# Mutating a minibinder against a putative quinol monooxygenase

Target, a putative quinol monooxygenase: MAMPITAMLMLYIRPECREAFIEAVGEVLLQAREEPGCLFLHAQEVVDEPGTFVLLERWRDLEEYRDVVLQQEYFKSYLELSESMYAKPRVVTVLNPVA

Starting minibinder: LRRLLREAEEAYEEFLEEDDEPEKFGAFMTFLLKAHRLARRDPEYRRVLEEVFARYRDRIFDPDNVEGSVEAGREIIERFREVLAAQ

Predicted complex (target, then binder):
Amino acid sequence: MAMPITAMLMLYIRPECREAFIEAVGEVLLQAREEPGCLFLHAQEVVDEPGTFVLLERWRDLEEYRDVVLQQEYFKSYLELSESMYAKPRVVTVLNPVA
Amino acid sequence: LRRLLREAEEAYEEFLEEDDEPEKFGAFMTFLLKAHRLARRDPEYRRVLEEVFARYRDRIFDPDNVEGSVEAGREIIERFREVLAAQ
């Protein structure tokens, strides 16, 4: 039974890690978009707030995302690397599509 | 892999040369990004990273613990060189 999930993530990156983060997130997203369960995945930086990023993502099945995608080596590497780059904890907002 | 190792080595040298502590932490993160590129290509490099991260634990990701980063980075580079030489 598929359970699609749509989420917005607010990521607050240390100023000194901004360039490394942009490269890391770009690389992981290129691979993640190849996953069959990825419906969309976009990363943006907030205008006039360098280091504050917004990820918009939708996966076809939450269990697949959690148990298969997040367990891929490329994703684990990104998560491990980026964990130290946050200036403060990320904020995850789960969304219902309305349009 | 030889090119990716050179890139990691160059990033490590830049980290060593950076004197400003916040910028030094950022440079170390750039080094770790480059090291992860090798780990994605070959599980032997991934195992090196896992073992070094386990040994150093909180010391490697602490902006105030430059010595931990220097020692961890040196070990990563030395062991990466050994893996490449065995291939």
């Amino acid at each position: 039974m598929a359970m699609p999930i749509t989420a917005m993530l607010m990521l607050y990156i240390r100023p000194e890690c901004r360039e490394a983060f942009i490269e890391a997130v770009g690389e992981v997203l290129l691979q993640a978009r190849e996953e069959p369960g990825c419906l969309f995945l976009h990363a943006q930086e907030v205008v006039d707030e360098p280091g504050t990023f917004v990820l918009l993502e939708r996966w076809r099945d939450l269990e697949e995302y959690r148990d298969v995608v997040l367990q891929q080596e490329y994703f684990k590497s990104y998560l491990e690397l980026s964990e130290s780059m946050y200036a403060k904890p990320r904020v995850v907002t789960v969304l219902n599509p309305v349009a | 892999l030889r090119r990716l190792l050179r890139e990691a080595e160059e990033a490590y040298e830049e980290f060593l040369e950076e004197d400003d502590e916040p910028e030094k932490f950022g440079a170390f993160m750039t080094f770790l990004l480059k090291a992860h590129r090798l780990a994605r290509r070959d599980p032997e490099y991934r195992r090196v990273l896992e073992e070094v991260f386990a040994r150093y634990r909180d010391r490697i990701f602490d902006p105030d613990n430059v010595e931990g980063s220097v020692e961890a980075g040196r070990e990563i580079i030395e062991r990466f060189r050994e893996v490449l030489a065995a291939q």

All structures and changes in binding described here are computed, and none has been confirmed by measurement.

## 1. F25W

The predicted effect of F25W is reduced target engagement relative to the starting design. Neither design has a reliable binding pose, so contacts cannot explain the cost of a larger ring on binder helix 2. The starting design remains the incumbent.

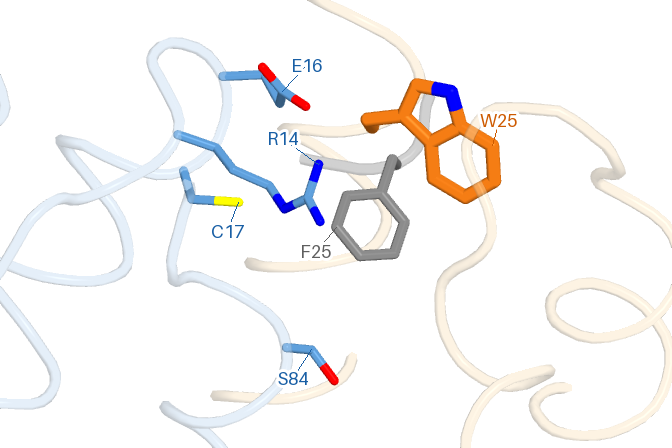
F25W, with the old side chain gray, the new one orange, and target R14, E16, C17 and S84 blue. Dashes in these pictures mark polar contacts in a single prediction; the discussion ignores those that don't recur across predictions.

## 2. G26Y/H36I

The G26Y/H36I complex is modelled as less tightly bound than the incumbent's. Both mutations make helix 2 more hydrophobic, but the binder's placement stays uncertain and their effects cannot be separated.

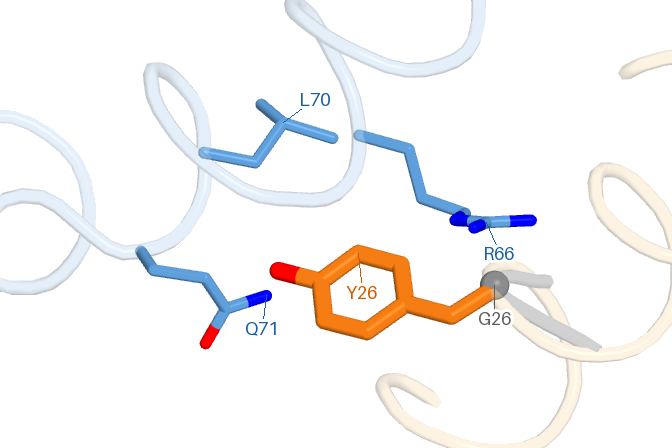
G26Y with target R66, L70 and Q71, the old binder superimposed on the new pose.

## 3. L33K

If L33K is engineered into the binder, the target is expected to find it a looser partner. A charged side chain replaces a hydrophobic one on helix 2, with no dependable pose to explain the loss.

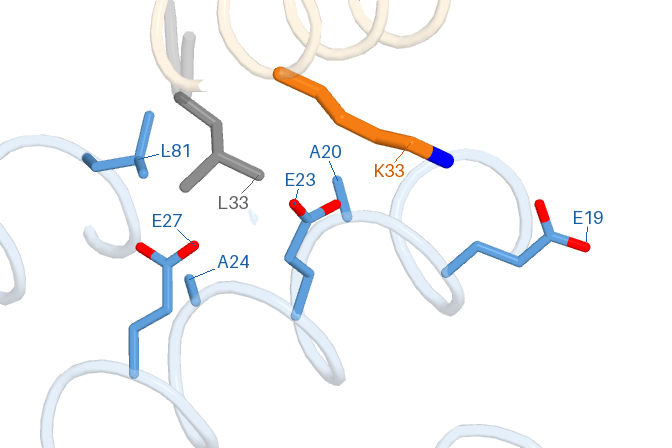
L33K with target A20, E23, A24, E27 and L81.

## 4. L33V

Carrying L33V, the binder forms a far stronger predicted interaction than the incumbent. A well-defined pose appears, with binder V33 against target A20, E23, A24 and L81. Valine keeps leucine's hydrophobic character but is shorter, which may let helix 2 settle close to the target's helices. This candidate becomes the incumbent.

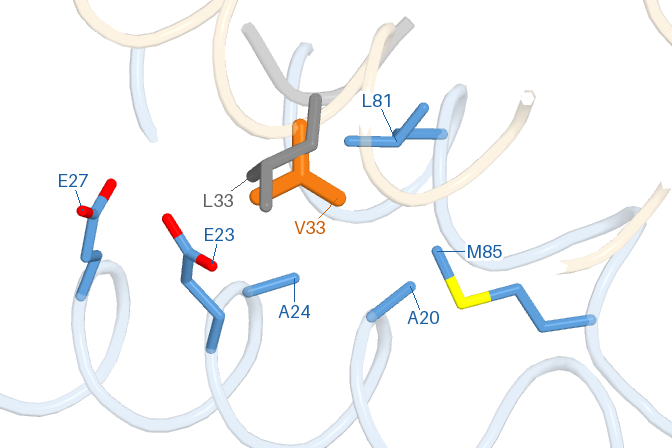
L33V with target A20, E23, A24 and L81.

## 5. V33Y/R46L

The computed effect of V33Y/R46L is sharply reduced engagement. Tyrosine may be too large for the site between target A20, A24 and L81, while R46L removes a salt bridge from binder helix 3 to target E73. The pose becomes uncertain again, and either mutation could be responsible.

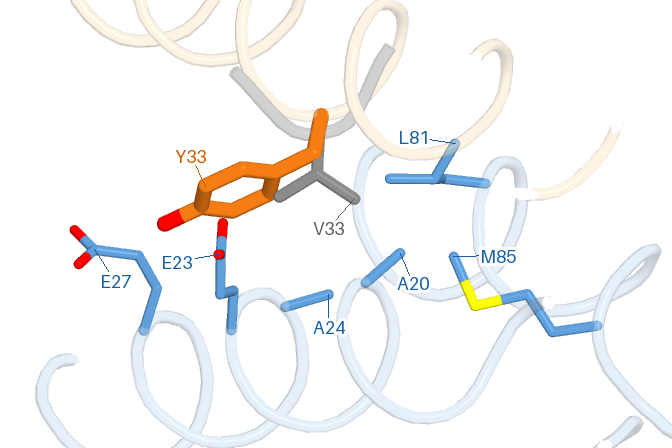
V33Y with target A20, E23, A24 and L81.

## 6. T30M/E44A

The T30M/E44A complex is predicted to be much tighter than the incumbent's. Binder T30 only grazes target A20, whereas the longer M30 lies across E19, A20 and E23, probably using the glutamates' nonpolar stems. Binder V33 gives up contact with target E23 and A24. Binder position 44 has no lasting contact before or after, so M30 is the likelier contributor, although it is not tested alone. Both mutations are carried forward.

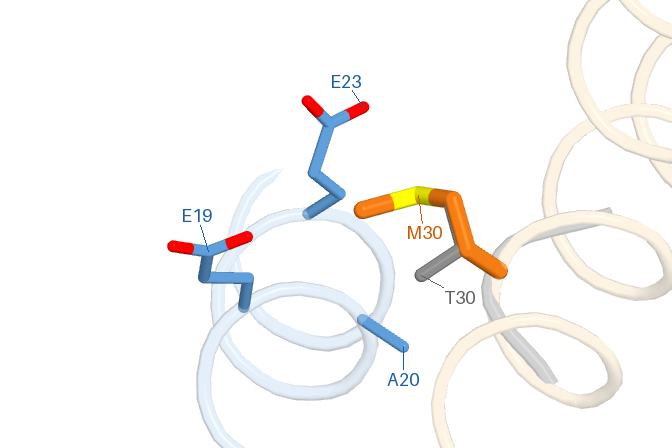
T30M with target E19, A20 and E23.

## 7. E23R/P63L

With E23R/P63L built in, the binder is expected to be a far looser partner. Binder position 23 only brushes target E16 with either charge. In a binder loop, P63 rests against target R14, which L63 hardly reaches, and binder F53 also loses contact with target E80. Removing the rigid proline may unsettle the loop, but the charge reversal could matter too.

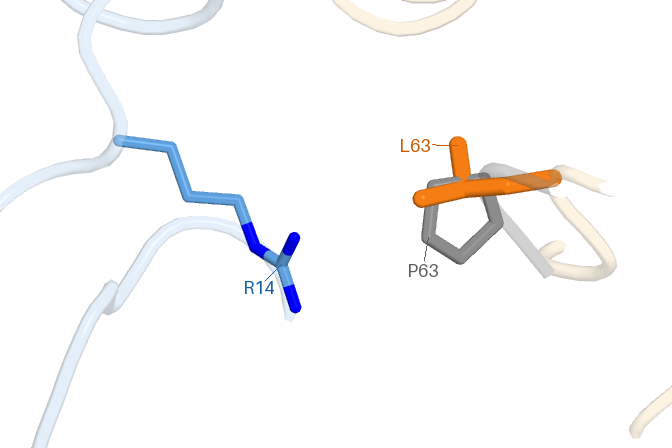
P63L with target R14.

## 8. F25A/H36R

Carrying F25A/H36R, the binder has a weaker modelled interaction than the incumbent. Binder F25 sits against target C17 and S84, while A25 merely skims target R14. Binder position 36 trades contact with target L81 for packing and a hydrogen bond with S77, and binder F53 leaves target E80. The new polar contact apparently does not repay the lost packing.

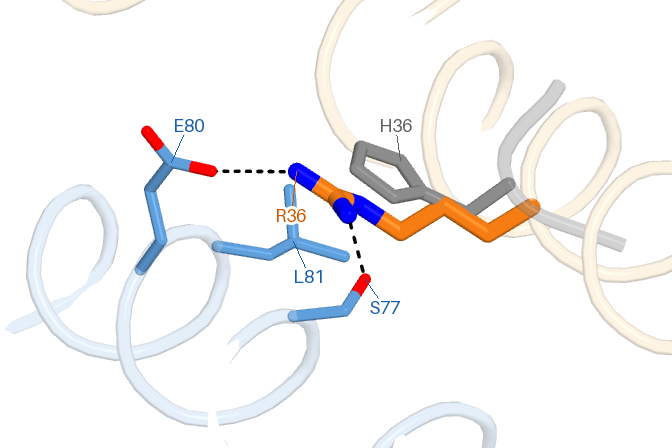
H36R with target S77, E80 and L81.

## 9. P63A

Predicted engagement with P63A is comparable to the incumbent's, and the mutation is not kept. Alanine makes only marginal contact with target R14, but binder F25 now meets that arginine and may compensate. Losing the proline is therefore unlikely to explain candidate 7 by itself.

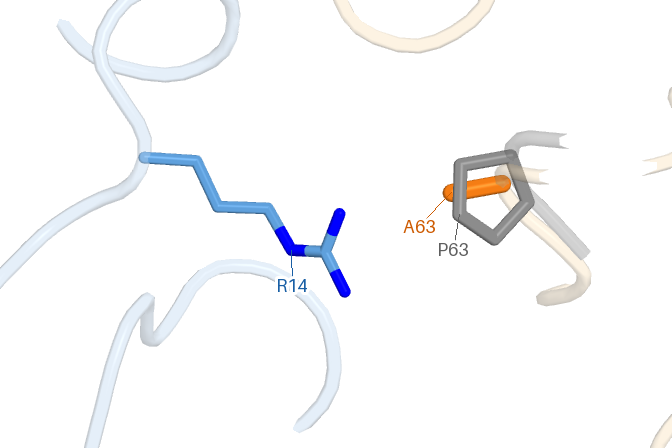
P63A with target R14.

## 10. M29I

The M29I complex is computed to be far less tightly bound than the incumbent's. Binder M29, on helix 2, spans target C17 and M85, while I29 keeps only M85. Binder V33 loses its packing with target A20, as does binder R37 with target E27, although binder H36 gains target S77. A flexible, unbranched chain seems to reach where a β-branched one cannot, with consequences along the helix.

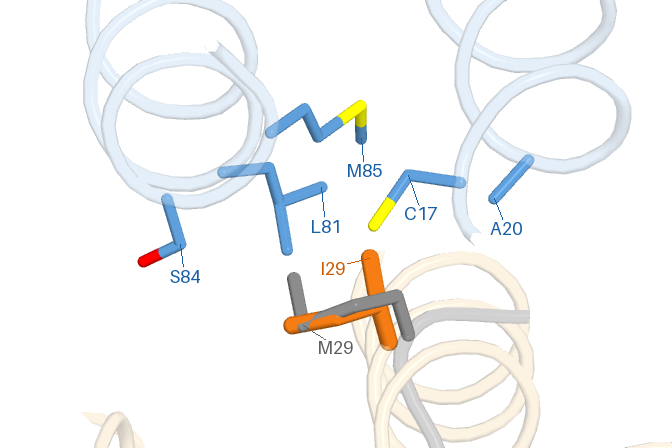
M29I with target C17, A20, L81, S84 and M85.

## 11. R40K

If R40K is introduced, the target is predicted to find the binder an essentially unchanged partner. The salt bridge from helix 2 to target E27 gives way to a hydrogen bond with target Q31, and binder M29 gains contact with target L81. The exchange appears even, and R40 stays.

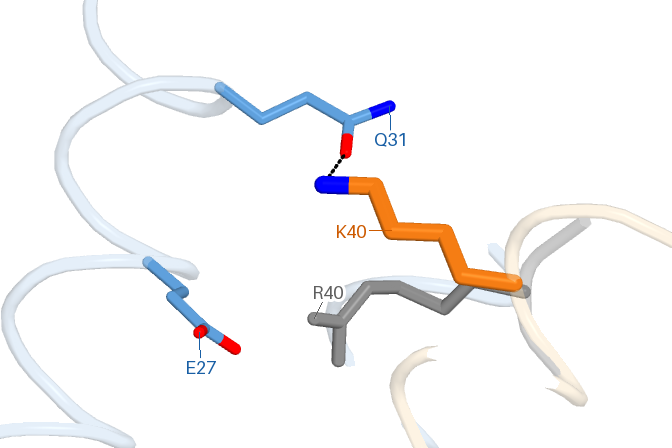
R40K with target E27 and Q31.

## 12. R40L

Carrying R40L, the binder roughly matches the incumbent in predicted strength. Leucine gives up the salt bridge to target E27 and leans on target Y74. Binder M29 gains target L81, while binder H36 meets target S77 and hydrogen-bonds to E80. These contacts may offset the lost charge pairing. The incumbent stands.

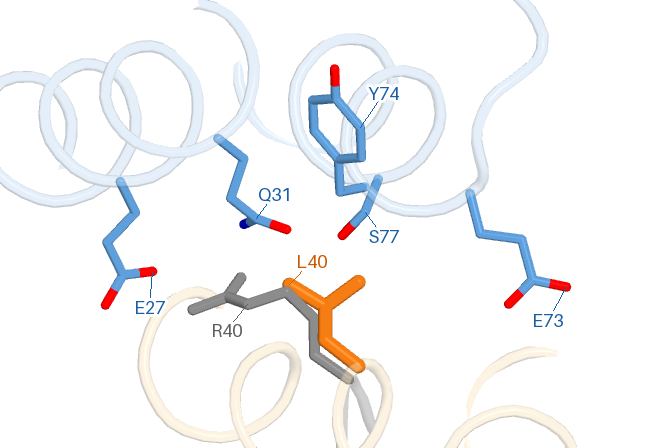
R40L with target E27, Q31, Y74 and S77.

## 13. F53E

Modelled engagement with F53E is comparable to the incumbent's. On binder helix 3, a ring lying against target E80 becomes a nearby like charge. Any repulsion may be balanced by a new hydrogen bond from binder H36 to target S77 and by binder R40 meeting target Y74. The mutation is not kept.

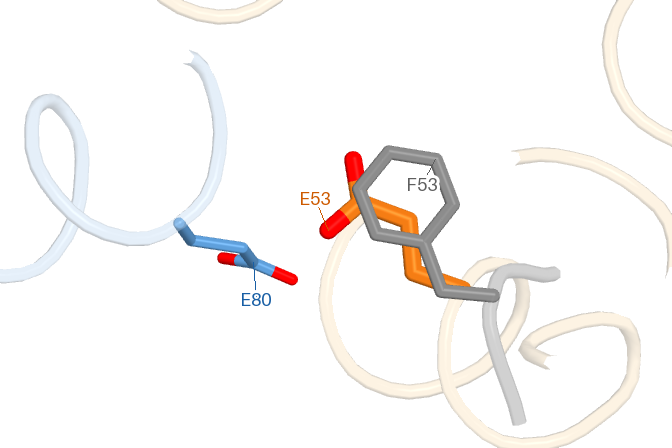
F53E with target E80.

## 14. F53I

The F53I complex is predicted to be tighter than the incumbent's. Isoleucine has little contact with target E80, which now forms a salt bridge with binder R57. A smaller, uncharged side chain may open access to that glutamate without repelling it, though the bridge need not account for the gain. This candidate becomes the incumbent.

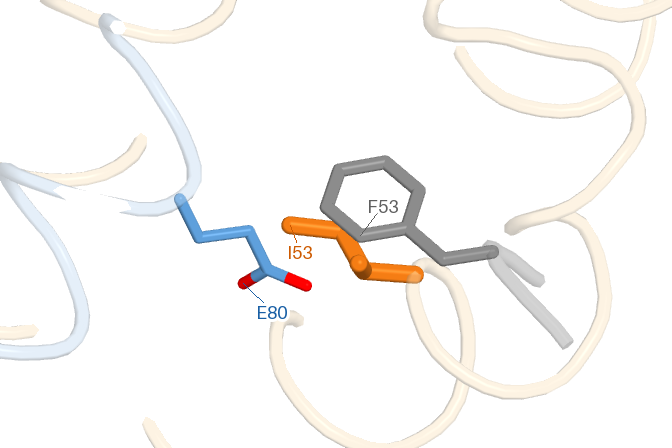
F53I with target E80.

## 15. F25I/M30R

If F25I/M30R is engineered in, the binder is expected to be a much looser partner. Binder I25 loses target C17 and S84 and only brushes R14 and E16. Binder R30 forms a salt bridge with target E19 and keeps A20, but loses E23. Binder R57 and P63 also lose their hold on target E80 and R14, respectively. Lost packing probably outweighs the new charge pair, though neither mutation is isolated.

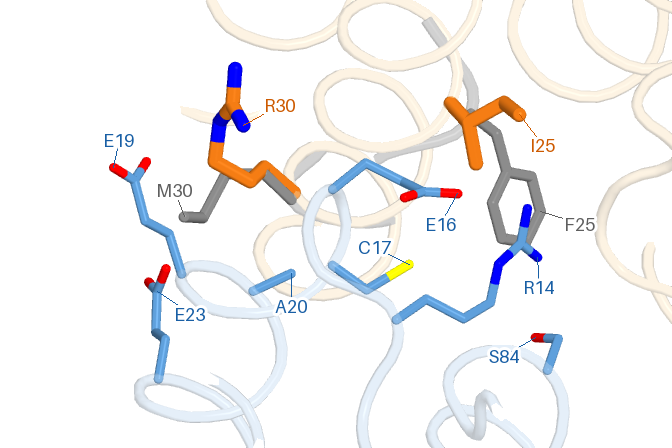
F25I and M30R with target R14, E16, C17, E19, A20, E23 and S84.

## 16. V33L/I60P

Carrying V33L/I60P, the binder forms a weaker computed interaction than the incumbent. Binder position 33 shifts from target A20 and E23 to E23, A24 and L81. Binder M29 gains target C17, but binder F25 and L32 lose target S84 and L81, respectively, and binder K34 loses its salt bridge to target E23. Leucine may displace helix 2, consistent with candidate 4. Binder position 60 has no persistent target contact either way, yet proline could distort its loop.

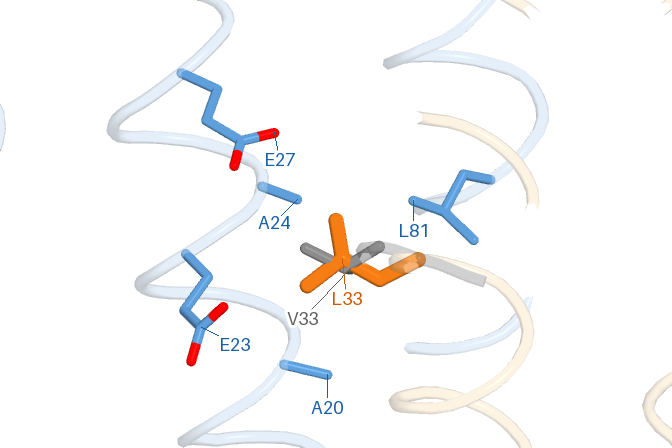
V33L with target A20, E23, A24, E27 and L81.

## 17. L32M/R57N

Predicted engagement with L32M/R57N is about level with the incumbent's, and neither mutation is kept. Binder M32 retains little of leucine's contact with target L81, and binder N57 drops the salt bridge to target E80. Binder M29 gains target C17 as binder F25 loses target S84. The contacts do not readily explain the tie, which suggests that the bridge is dispensable.

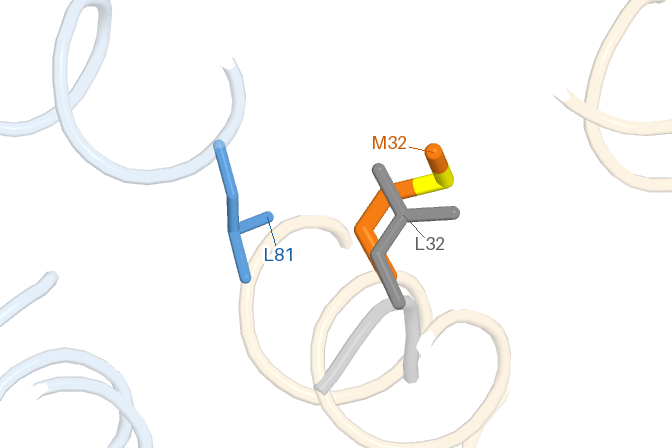
L32M with target L81.

## Final design

The best design is candidate 14, which carries T30M/L33V/E44A/F53I. It has a confidently modelled interface and is predicted to bind far better than the starting design.

Final sequence: LRRLLREAEEAYEEFLEEDDEPEKFGAFMMFLVKAHRLARRDPAYRRVLEEVIARYRDRIFDPDNVEGSVEAGREIIERFREVLAAQ

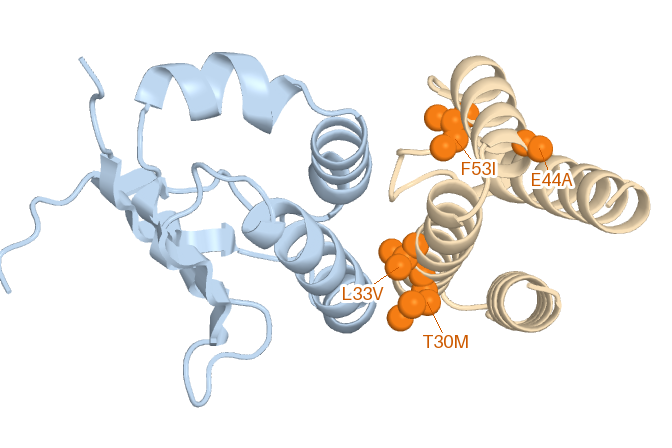
The final complex, with the target pale blue, the binder pale orange and the side chains that differ from the start as orange spheres.

## What this target wants from a binder

The predictions favor a closely fitted, largely hydrophobic face on binder helix 2. It offers aromatic F25 to target C17 and S84, flexible M29 to target L81 and M85, long nonpolar M30 to target E19, A20 and E23, and compact V33 to target A20 and E23. Binder L32 and H36 add cover over target L81, and loop residues F61 and P63 meet target S84 and R14, respectively. On helix 3, isoleucine is favored over phenylalanine or glutamate at position 53.

Around this core, binder K34, R37, R40 and R57 pair with the target's acidic E23, E27 and E80. The bridges from R40 and R57 appear replaceable, while K34 and R37 are untested.

The clearest things to avoid are isoleucine at binder position 29 and leucine or lysine at 33. Replacing F25 also fares poorly, as do Y33 and R30, though most of that evidence comes from paired mutations. Overall, predicted binding seems to depend more on side-chain shape at the center of the interface than on charge pairs at its edge.